# Side-chain swaps in a nanobody designed against an HNH nuclease domain-containing protein

The target is an HNH nuclease domain-containing protein from Actinomycetes, and the sequence used here may represent a single domain of it.

Target sequence: MNNPRRLNSARRNKLRARVLATYTHCHLCGKPVDKSLAGTVLPGAPEVDEIIPVSRGGNPYAFENCQLAHRACNRLKSNHTTAWARARLAQQPPELGAGRVNETSMW

Starting nanobody sequence: QVQLQESGGGLVQAGGSLRLSCAASGSSISGNMVTWYRQAPGKQREWVATMKDSGSTTYASSVEGRFTLSRDNAKNTVYLQMNSLKPEDTAVYYCNLVADDGQYWGQGTQVTVSS

A model of the two together, with the target as the first chain:
């Protein structure tokens, strides 16, 4: 089996490191991102959001198309616009789970 | 096409005040998130304050109570009122706007607080 992504993985890792070094807040909800959560699947973990989604022609390697978001916020946005996601998060901020976190969601 | 212009920086004595402006053209500040960052020599860029599209504001703990965001939608401008300035507030201040079509930075404005 080949590993065709080695060069692209290094490029993506460098971009992620730059995004995490440059920004401190989720550009979608406006709240801080705890970078110690990097590499986890927790809802508050840092993710790189493509401002223009790749499915809409956005460049996933351009720093100018990348921003910091919480995992939960980025997954809410999916391939929708930044404006759409911000409106949704303003109505119902995400549960980021900083303390005693119950796996049963609060609805 | 979208351009941001910071202004209002300068030299001020500790305890003084300055008001920074971030004027946008080519996109509206209403409906978009505008954030101020600052960078002192030899340090990483640091978040200062965010104006959400709703108009609500959040601040870094180091500036909360001293800095106040406001906006004037008719002038397409966000203001950062900086009171009780300290030498550690010395930095180049940048505004950042994130819209649906990308993000934009101003060129920065220098703030210097002398002791």
């Amino acid at each position: 089996m080949n590993n065709p992504r080695r060069l692209n993985s290094a490029r993506r890792n460098k971009l992620r490191a730059r995004v995490l070094a440059t920004y401190t807040h989720c550009h979608l909800c406006g709240k801080p991102v705890d970078k110690s959560l990097a590499g986890t699947v927790l809802p508050g973990a840092p993710e790189v959001d493509e401002i223009i989604p790749v499915s809409r022609g956005g460049n996933p390697y351009a720093f100018e198309n990348c921003q910091l978001a919480h995992r939960a916020c980025n997954r809410l946005k999916s391939n929708h616009t930044t404006a759409w996601a911000r409106a949704r998060l303003a109505q119902q901020p995400p549960e980021l789970g900083a303390g005693r976190v119950n796996e049963t969601s609060m609805w | 096409q979208v351009q941001l212009q910071e202004s209002g920086g300068g030299l001020v004595q500790a305890g003084g005040s300055l008001r920074l402006s971030c004027a946008a053209s080519g996109s509206s500040i209403s409906g978009n998130m505008v954030t101020w960052y600052r960078q002192a020599p030899g340090k990483q860029r640091e978040w200062v304050a965010t104006m959400k599209d709703s108009g609500s504001t959040t601040y870094a703990s180091s500036v909360e109570g001293r800095f106040t965001l406001s906006r004037d939608n008719a002038k397409n401008t966000v203001y950062l009122q900086m009171n009780s300035l300290k030498p550690e507030d010395t930095a180049v201040y940048y505004c950042n706007l994130v819209a649906d079509d990308g993000q934009y930075w101003g060129q920065g404005t220098q703030v210097t607080v002398s002791s």

The site considered is made mostly of loops, with some helix and strand. It takes in target residues Thr22 to Gly30, Ile51 and Ile52, and parts of the stretches from Phe63 to Gln67 and from Thr81 to Arg86. Numbering is sequential along each chain and follows no antibody scheme.

All structures and effects on binding are computed, not measured. Each mutant is made from, and compared with, the running best, which at first is the starting nanobody.

## The three CDR loops

Swapping Val98 to Ile in the binder's CDR3 is predicted to diminish binding. The side chain stays branched and nonpolar and grows by one carbon. Neither the starting nanobody nor this mutant can be placed reliably on the target, so no contact accounts for the result.

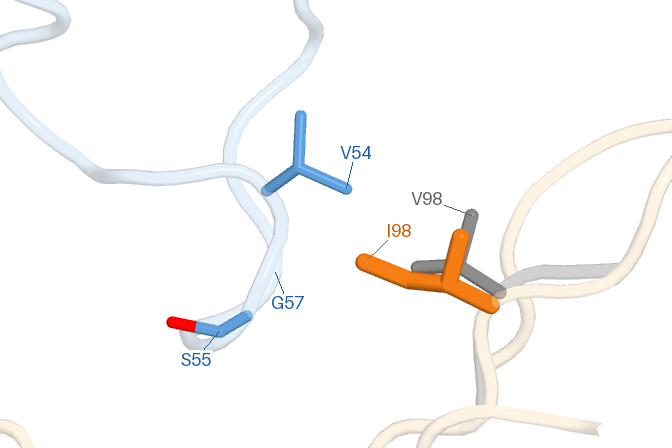
Val98 to Ile, with the earlier binder overlaid on the mutant's pose, the old side chain in gray, the new one in orange, and target Val54, Ser55 and Gly57 in blue. Throughout, dashed lines are the polar contacts of just the one model drawn; the text goes by what most predictions agree on, which may be fewer bonds.

Gly102 to Tyr, also in CDR3, is predicted to destabilize the complex. An aromatic residue replaces the most flexible one, which may restrict the shapes open to the loop, although the binding geometry remains uncertain.

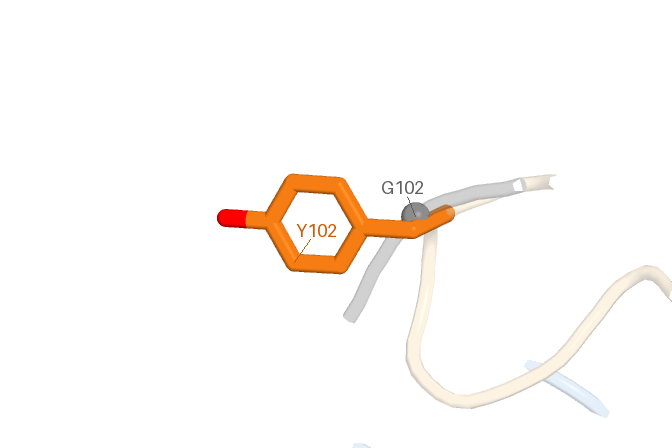
Gly102 to Tyr, with the earlier binder overlaid and no target residue near enough to draw.

A triple mutant combines Lys52 to Val in CDR2 with Asp101 to Glu and Gly102 to Leu in CDR3, and it is predicted to diminish binding. It removes a positive charge, lengthens an acidic side chain and adds nonpolar bulk. No dependable pose emerges, and the effects cannot be separated.

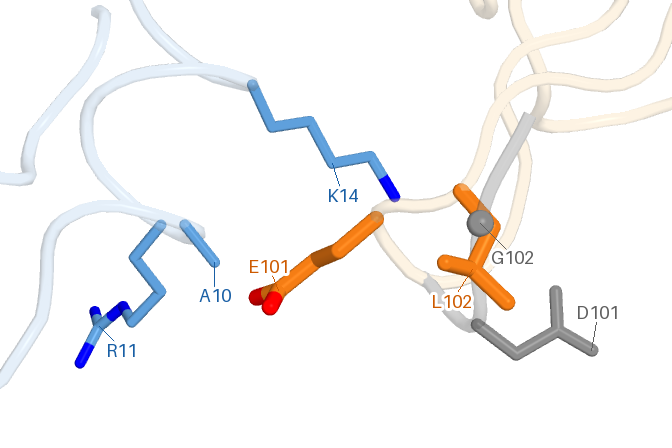
Overlay showing Asp101 to Glu and Gly102 to Leu with target Ala10, Arg11 and Lys14.

Changing binder Gly102 to Asp is predicted to destabilize the complex. The new carboxylate follows Asp100 and Asp101 in the same loop, so crowded negative charge could add to the cost of losing glycine. The model is too uncertain to confirm this.

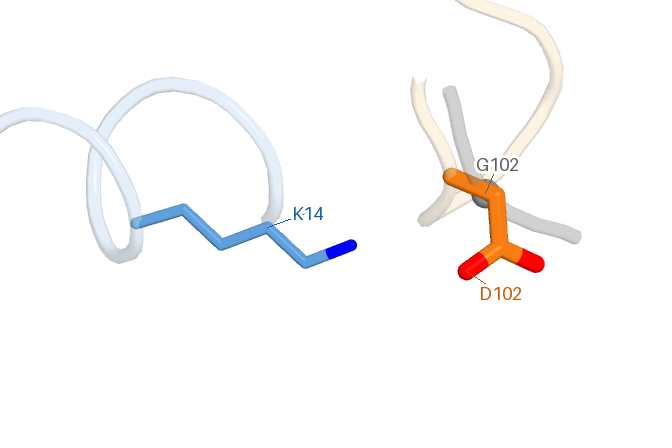
Overlay showing Gly102 to Asp with target Lys14.

In CDR2, Asp53 to Glu is predicted to diminish binding. The swap keeps the charge and extends its reach by one methylene group. With the binder's position unresolved, the cause is unclear.

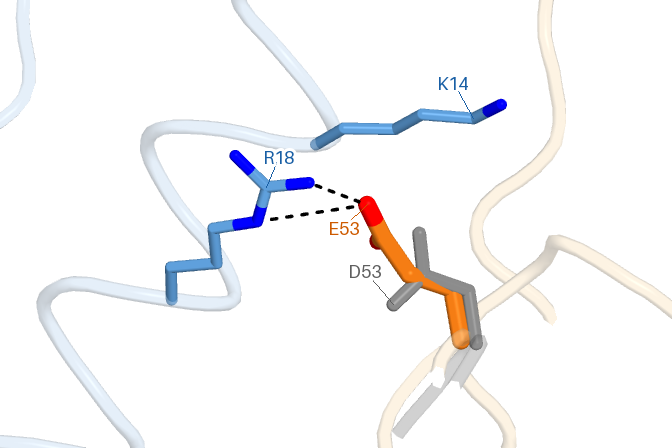
Overlay showing Asp53 to Glu with target Lys14 and Arg18.

The CDR1 swap Asn32 to Asp is predicted to destabilize the complex. A neutral amide becomes a carboxylate of similar shape that can no longer donate hydrogen bonds. There are no trustworthy contacts to show whether that is what matters.

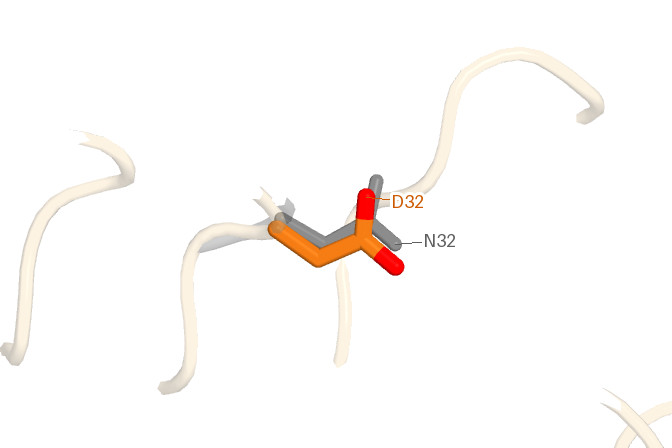
Overlay showing Asn32 to Asp, with no target residue close enough to appear.

Together, Asn32 to Trp and Met33 to Thr in CDR1 and Asp100 to Trp in CDR3 are predicted to diminish binding. The tryptophans offer ample surface for burial, yet the nanobody still finds no well-defined position. None of the three swaps can be blamed individually.

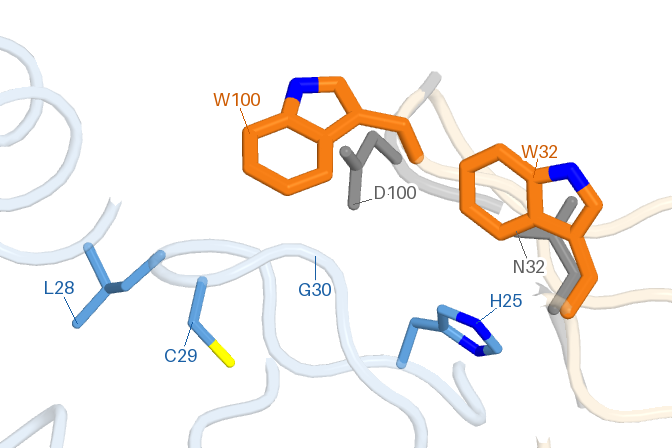
Overlay showing Asp100 to Trp and Asn32 to Trp with target His25, Leu28, Cys29 and Gly30.

Binder Gly102 to Arg is predicted to destabilize the complex, and the pose is again unsettled. Since aromatic, acidic and basic replacements all fare worse, the loss of glycine is a likelier common cause than any particular charge.

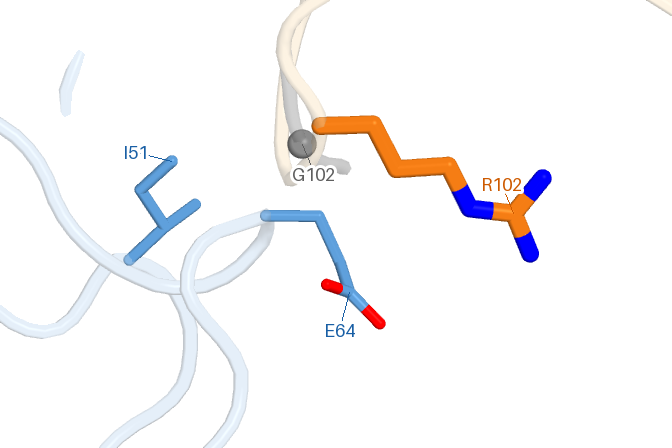
Gly102 to Arg with target Ile51 and Glu64.

A mutant carrying Lys52 to Trp in CDR2, with Val98 to Tyr and Gly102 to Trp in CDR3, is predicted to diminish binding. Aromatic residues are common in antibody binding sites, but this set produces no credible binding mode, and their separate contributions are unknown.

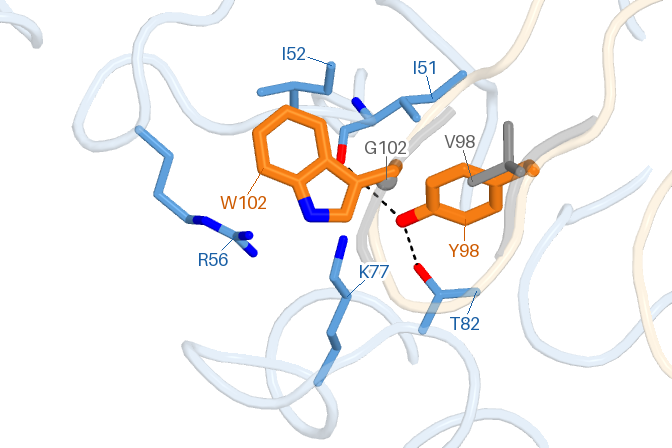
Overlay showing Val98 to Tyr and Gly102 to Trp with target Ile51, Ile52, Arg56, Lys77 and Thr82.

Combining Asp53 to Tyr in CDR2 with Ala99 to Val and Gly102 to Glu in CDR3 is predicted to destabilize the complex. All three side chains grow, and a negative charge effectively moves between the loops. The placement is too doubtful to suggest which change is responsible.

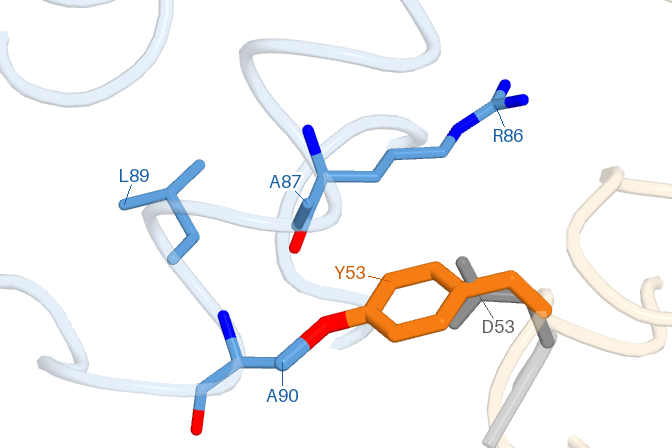
Asp53 to Tyr with target Arg86, Ala87, Leu89 and Ala90.

## The aspartate pair in CDR3

Asp100 to Met is predicted to diminish binding. A short hydrogen-bond acceptor on the binder gives way to a flexible, largely nonpolar chain, with no reliable contacts to explain the effect. The starting nanobody remains the running best.

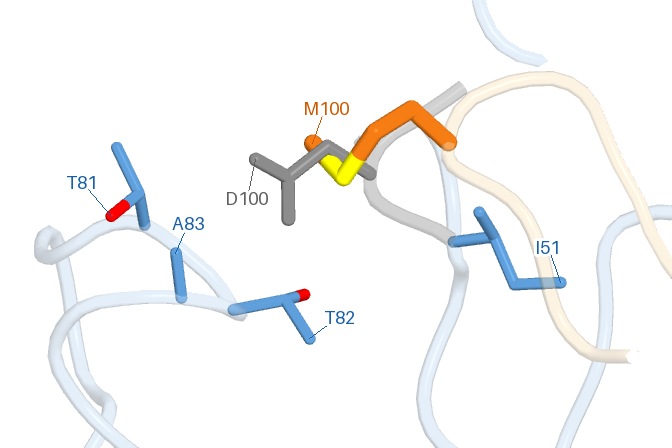
Asp100 to Met with target Ile51, Thr81, Thr82 and Ala83.

At the neighboring binder position, Asp101 to Thr is predicted to boost binding. The nanobody now adopts a defined pose, in which Thr101 only grazes target Ile52. So light a contact hardly explains the gain, which may instead come from removing a charge near a nonpolar side chain or from altering the loop's shape. Thr101 is carried forward.

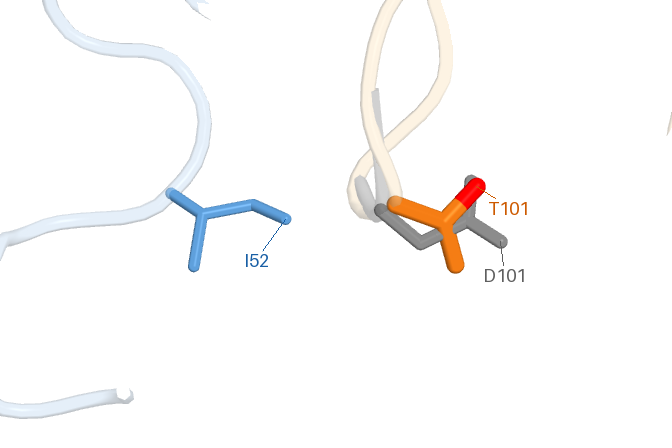
Asp101 to Thr with target Ile52.

## Position 33 in CDR1

Swapping Met33 to Trp is predicted to stabilize the complex greatly. In the running best, the methionine rests against target His27 and Gly30. Tryptophan keeps those contacts and extends them to target Leu28, Cys29 and Arg86. Its broad, rigid indole probably covers this loop more fully than a slender methionine can, while also offering a surface suited to arginine. This mutant becomes the running best.

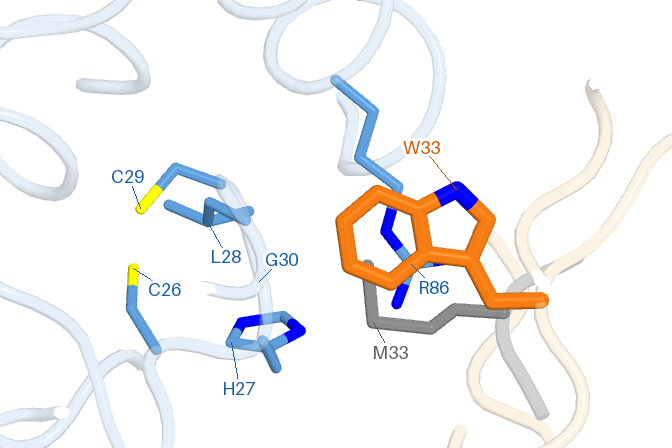
Met33 to Trp with target Cys26, His27, Leu28, Cys29, Gly30 and Arg86.

At the same position, Trp33 to Ile is predicted to diminish binding. The nanobody is modelled in a different pose, where Ile33 lies against target Lys14, Ala17 and Arg18 and has none of the tryptophan's partners. Methionine and isoleucine are both nonpolar, so the advantage of tryptophan seems to involve size and shape as well as hydrophobicity. Trp33 is retained.

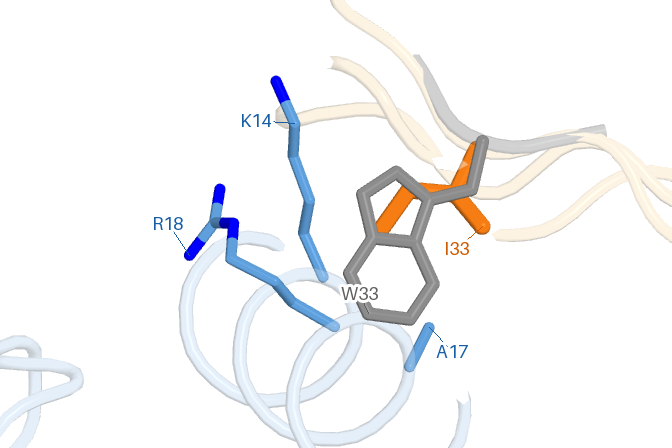
Overlay showing Trp33 to Ile with target Lys14, Ala17 and Arg18.

## CDR3 from position 98 to 103

Gly102 to Ile is predicted to destabilize the complex severely. The glycine makes only glancing contact with target Ile51, whereas the mutant takes another pose in which isoleucine brushes target Arg18. Little direct contact is at stake, so glycine may matter by permitting a backbone conformation or close approach that larger residues hinder. That reading fits every earlier swap at this position.

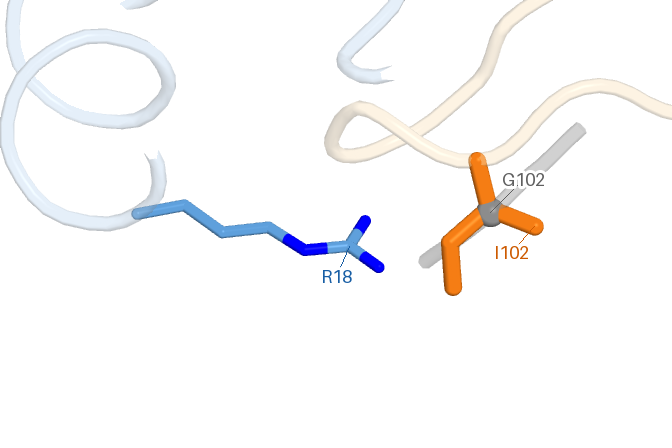
Overlay showing Gly102 to Ile with target Arg18.

The swap of Gln103 to Asp is predicted to diminish binding sharply. The binder's glutamine forms hydrogen bonds with target Tyr23, Gln67 and the backbone of Cys66, and it sits against target Ile51 and Gln67. With aspartate, the nanobody can no longer be placed with confidence. A shorter, charged side chain may fail to satisfy this network and be costly to bury beside an isoleucine.

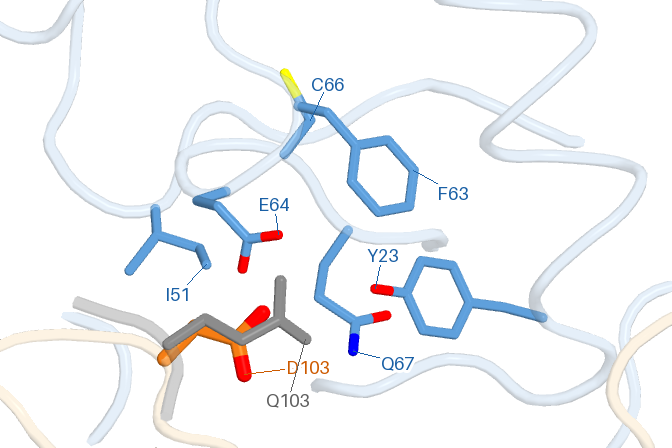
Gln103 to Asp, with the mutant overlaid on the earlier pose, alongside target Tyr23, Ile51, Phe63, Glu64, Cys66 and Gln67.

Changing Asp100 to Tyr is predicted to destabilize the complex markedly. The aspartate lies against target Thr81 and forms hydrogen bonds with the backbone of target Thr82 and Ala83, whereas the tyrosine mutant has no dependable pose. Those backbone groups lie at the start of a helix, where exposed amides typically suit a small carboxylate. Tyrosine probably cannot reproduce that arrangement, and the earlier result with methionine is consistent with a preference for aspartate.

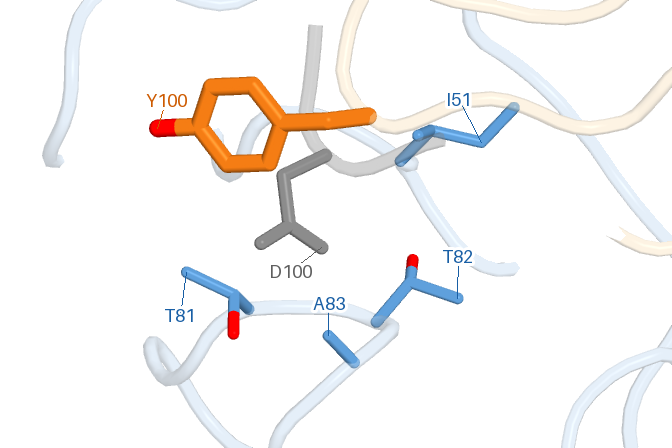
Asp100 to Tyr with target Ile51, Thr81, Thr82 and Ala83.

Made together, Val98 to Ser, Ala99 to Gly and Gln103 to Thr are predicted to boost binding. Binder position 98 trades the valine's packing against target Ile51 and Gln67 for a hydrogen bond to Gln67, while its backbone stays bonded to target Arg86. Gly99, like the alanine before it, skims target Ile51 and Thr82, and it also comes just within reach of Arg86.

Binder Thr103 preserves the hydrogen bonds to target Tyr23 and Gln67 and the packing against Ile51 and Gln67. It gives up the bond to the target's Cys66 backbone but now rests against Glu64, with a hydrogen bond joining their main chains. Elsewhere, framework Trp105 gains contact with target Thr22 and a hydrogen bond to target Tyr23. Binder Lys52 loses its bond to the backbone of target Cys29, and binder Asp100 loses its packing against target Thr81.

Smaller, uncharged residues may let CDR3 settle more closely onto the site, although no swap can be credited alone. Threonine's contacts also suggest that shortness was not the whole problem with aspartate at position 103. All three swaps are kept.

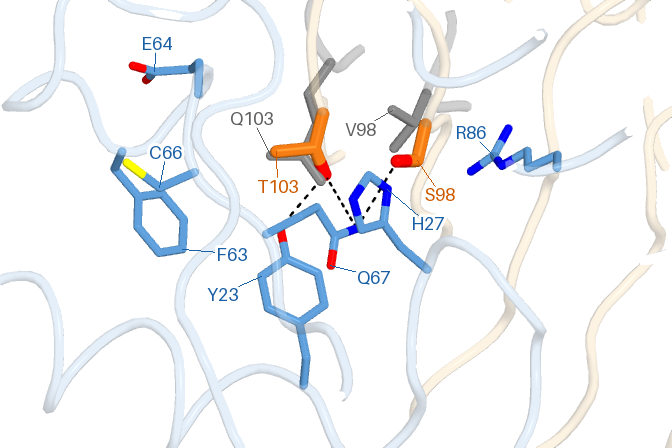
Gln103 to Thr and Val98 to Ser with target Tyr23, His27, Phe63, Glu64, Cys66, Gln67 and Arg86.

## The interface as a whole

The best design overall carries Met33 to Trp, Val98 to Ser, Ala99 to Gly, Asp101 to Thr and Gln103 to Thr. It is predicted to bind far better than the starting nanobody, and its interface is modelled with confidence.

Final nanobody sequence: QVQLQESGGGLVQAGGSLRLSCAASGSSISGNWVTWYRQAPGKQREWVATMKDSGSTTYASSVEGRFTLSRDNAKNTVYLQMNSLKPEDTAVYYCNLSGDTGTYWGQGTQVTVSS

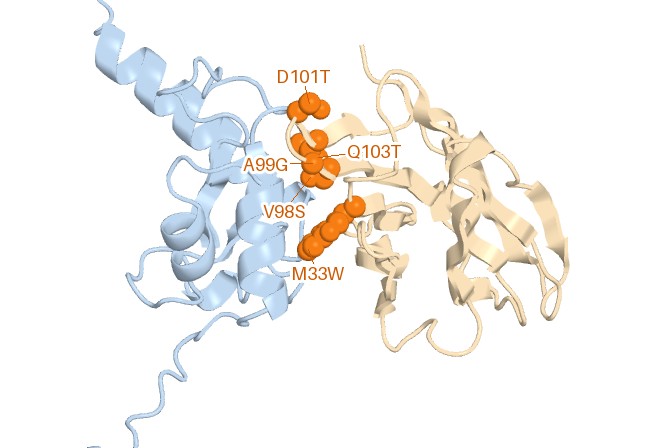
The whole final complex, with the target in pale blue, the binder in pale orange and the side chains that differ from the start as orange spheres.

The predictions favor a large aromatic side chain at binder position 33, where tryptophan spans target His27 to Gly30 and reaches Arg86. In CDR3 they favor aspartate at position 100, facing the backbone of target Thr82 and Ala83, and a neutral hydrogen-bonding residue at 103, facing target Tyr23 and Gln67. Ser98, Gly99 and Thr103 are supported as a set. Threonine is preferred to aspartate at 101, and glycine to everything tried at 102, although both make little contact.

The binder's framework also carries part of the modelled interface. Tyr37 meets target Tyr23 and the backbone of Thr24, Trp47 lies against target His25, and Trp105 engages target Thr22 and Tyr23. These aromatics were never swapped, so the case for keeping them rests on their contacts alone.

The predictions disfavor a smaller aliphatic residue at binder position 33, methionine or tyrosine at 100, an added side chain at 102 and aspartate at 103. Overall, they point to a broad aromatic contact from CDR1 paired with a CDR3 of small, mostly polar residues.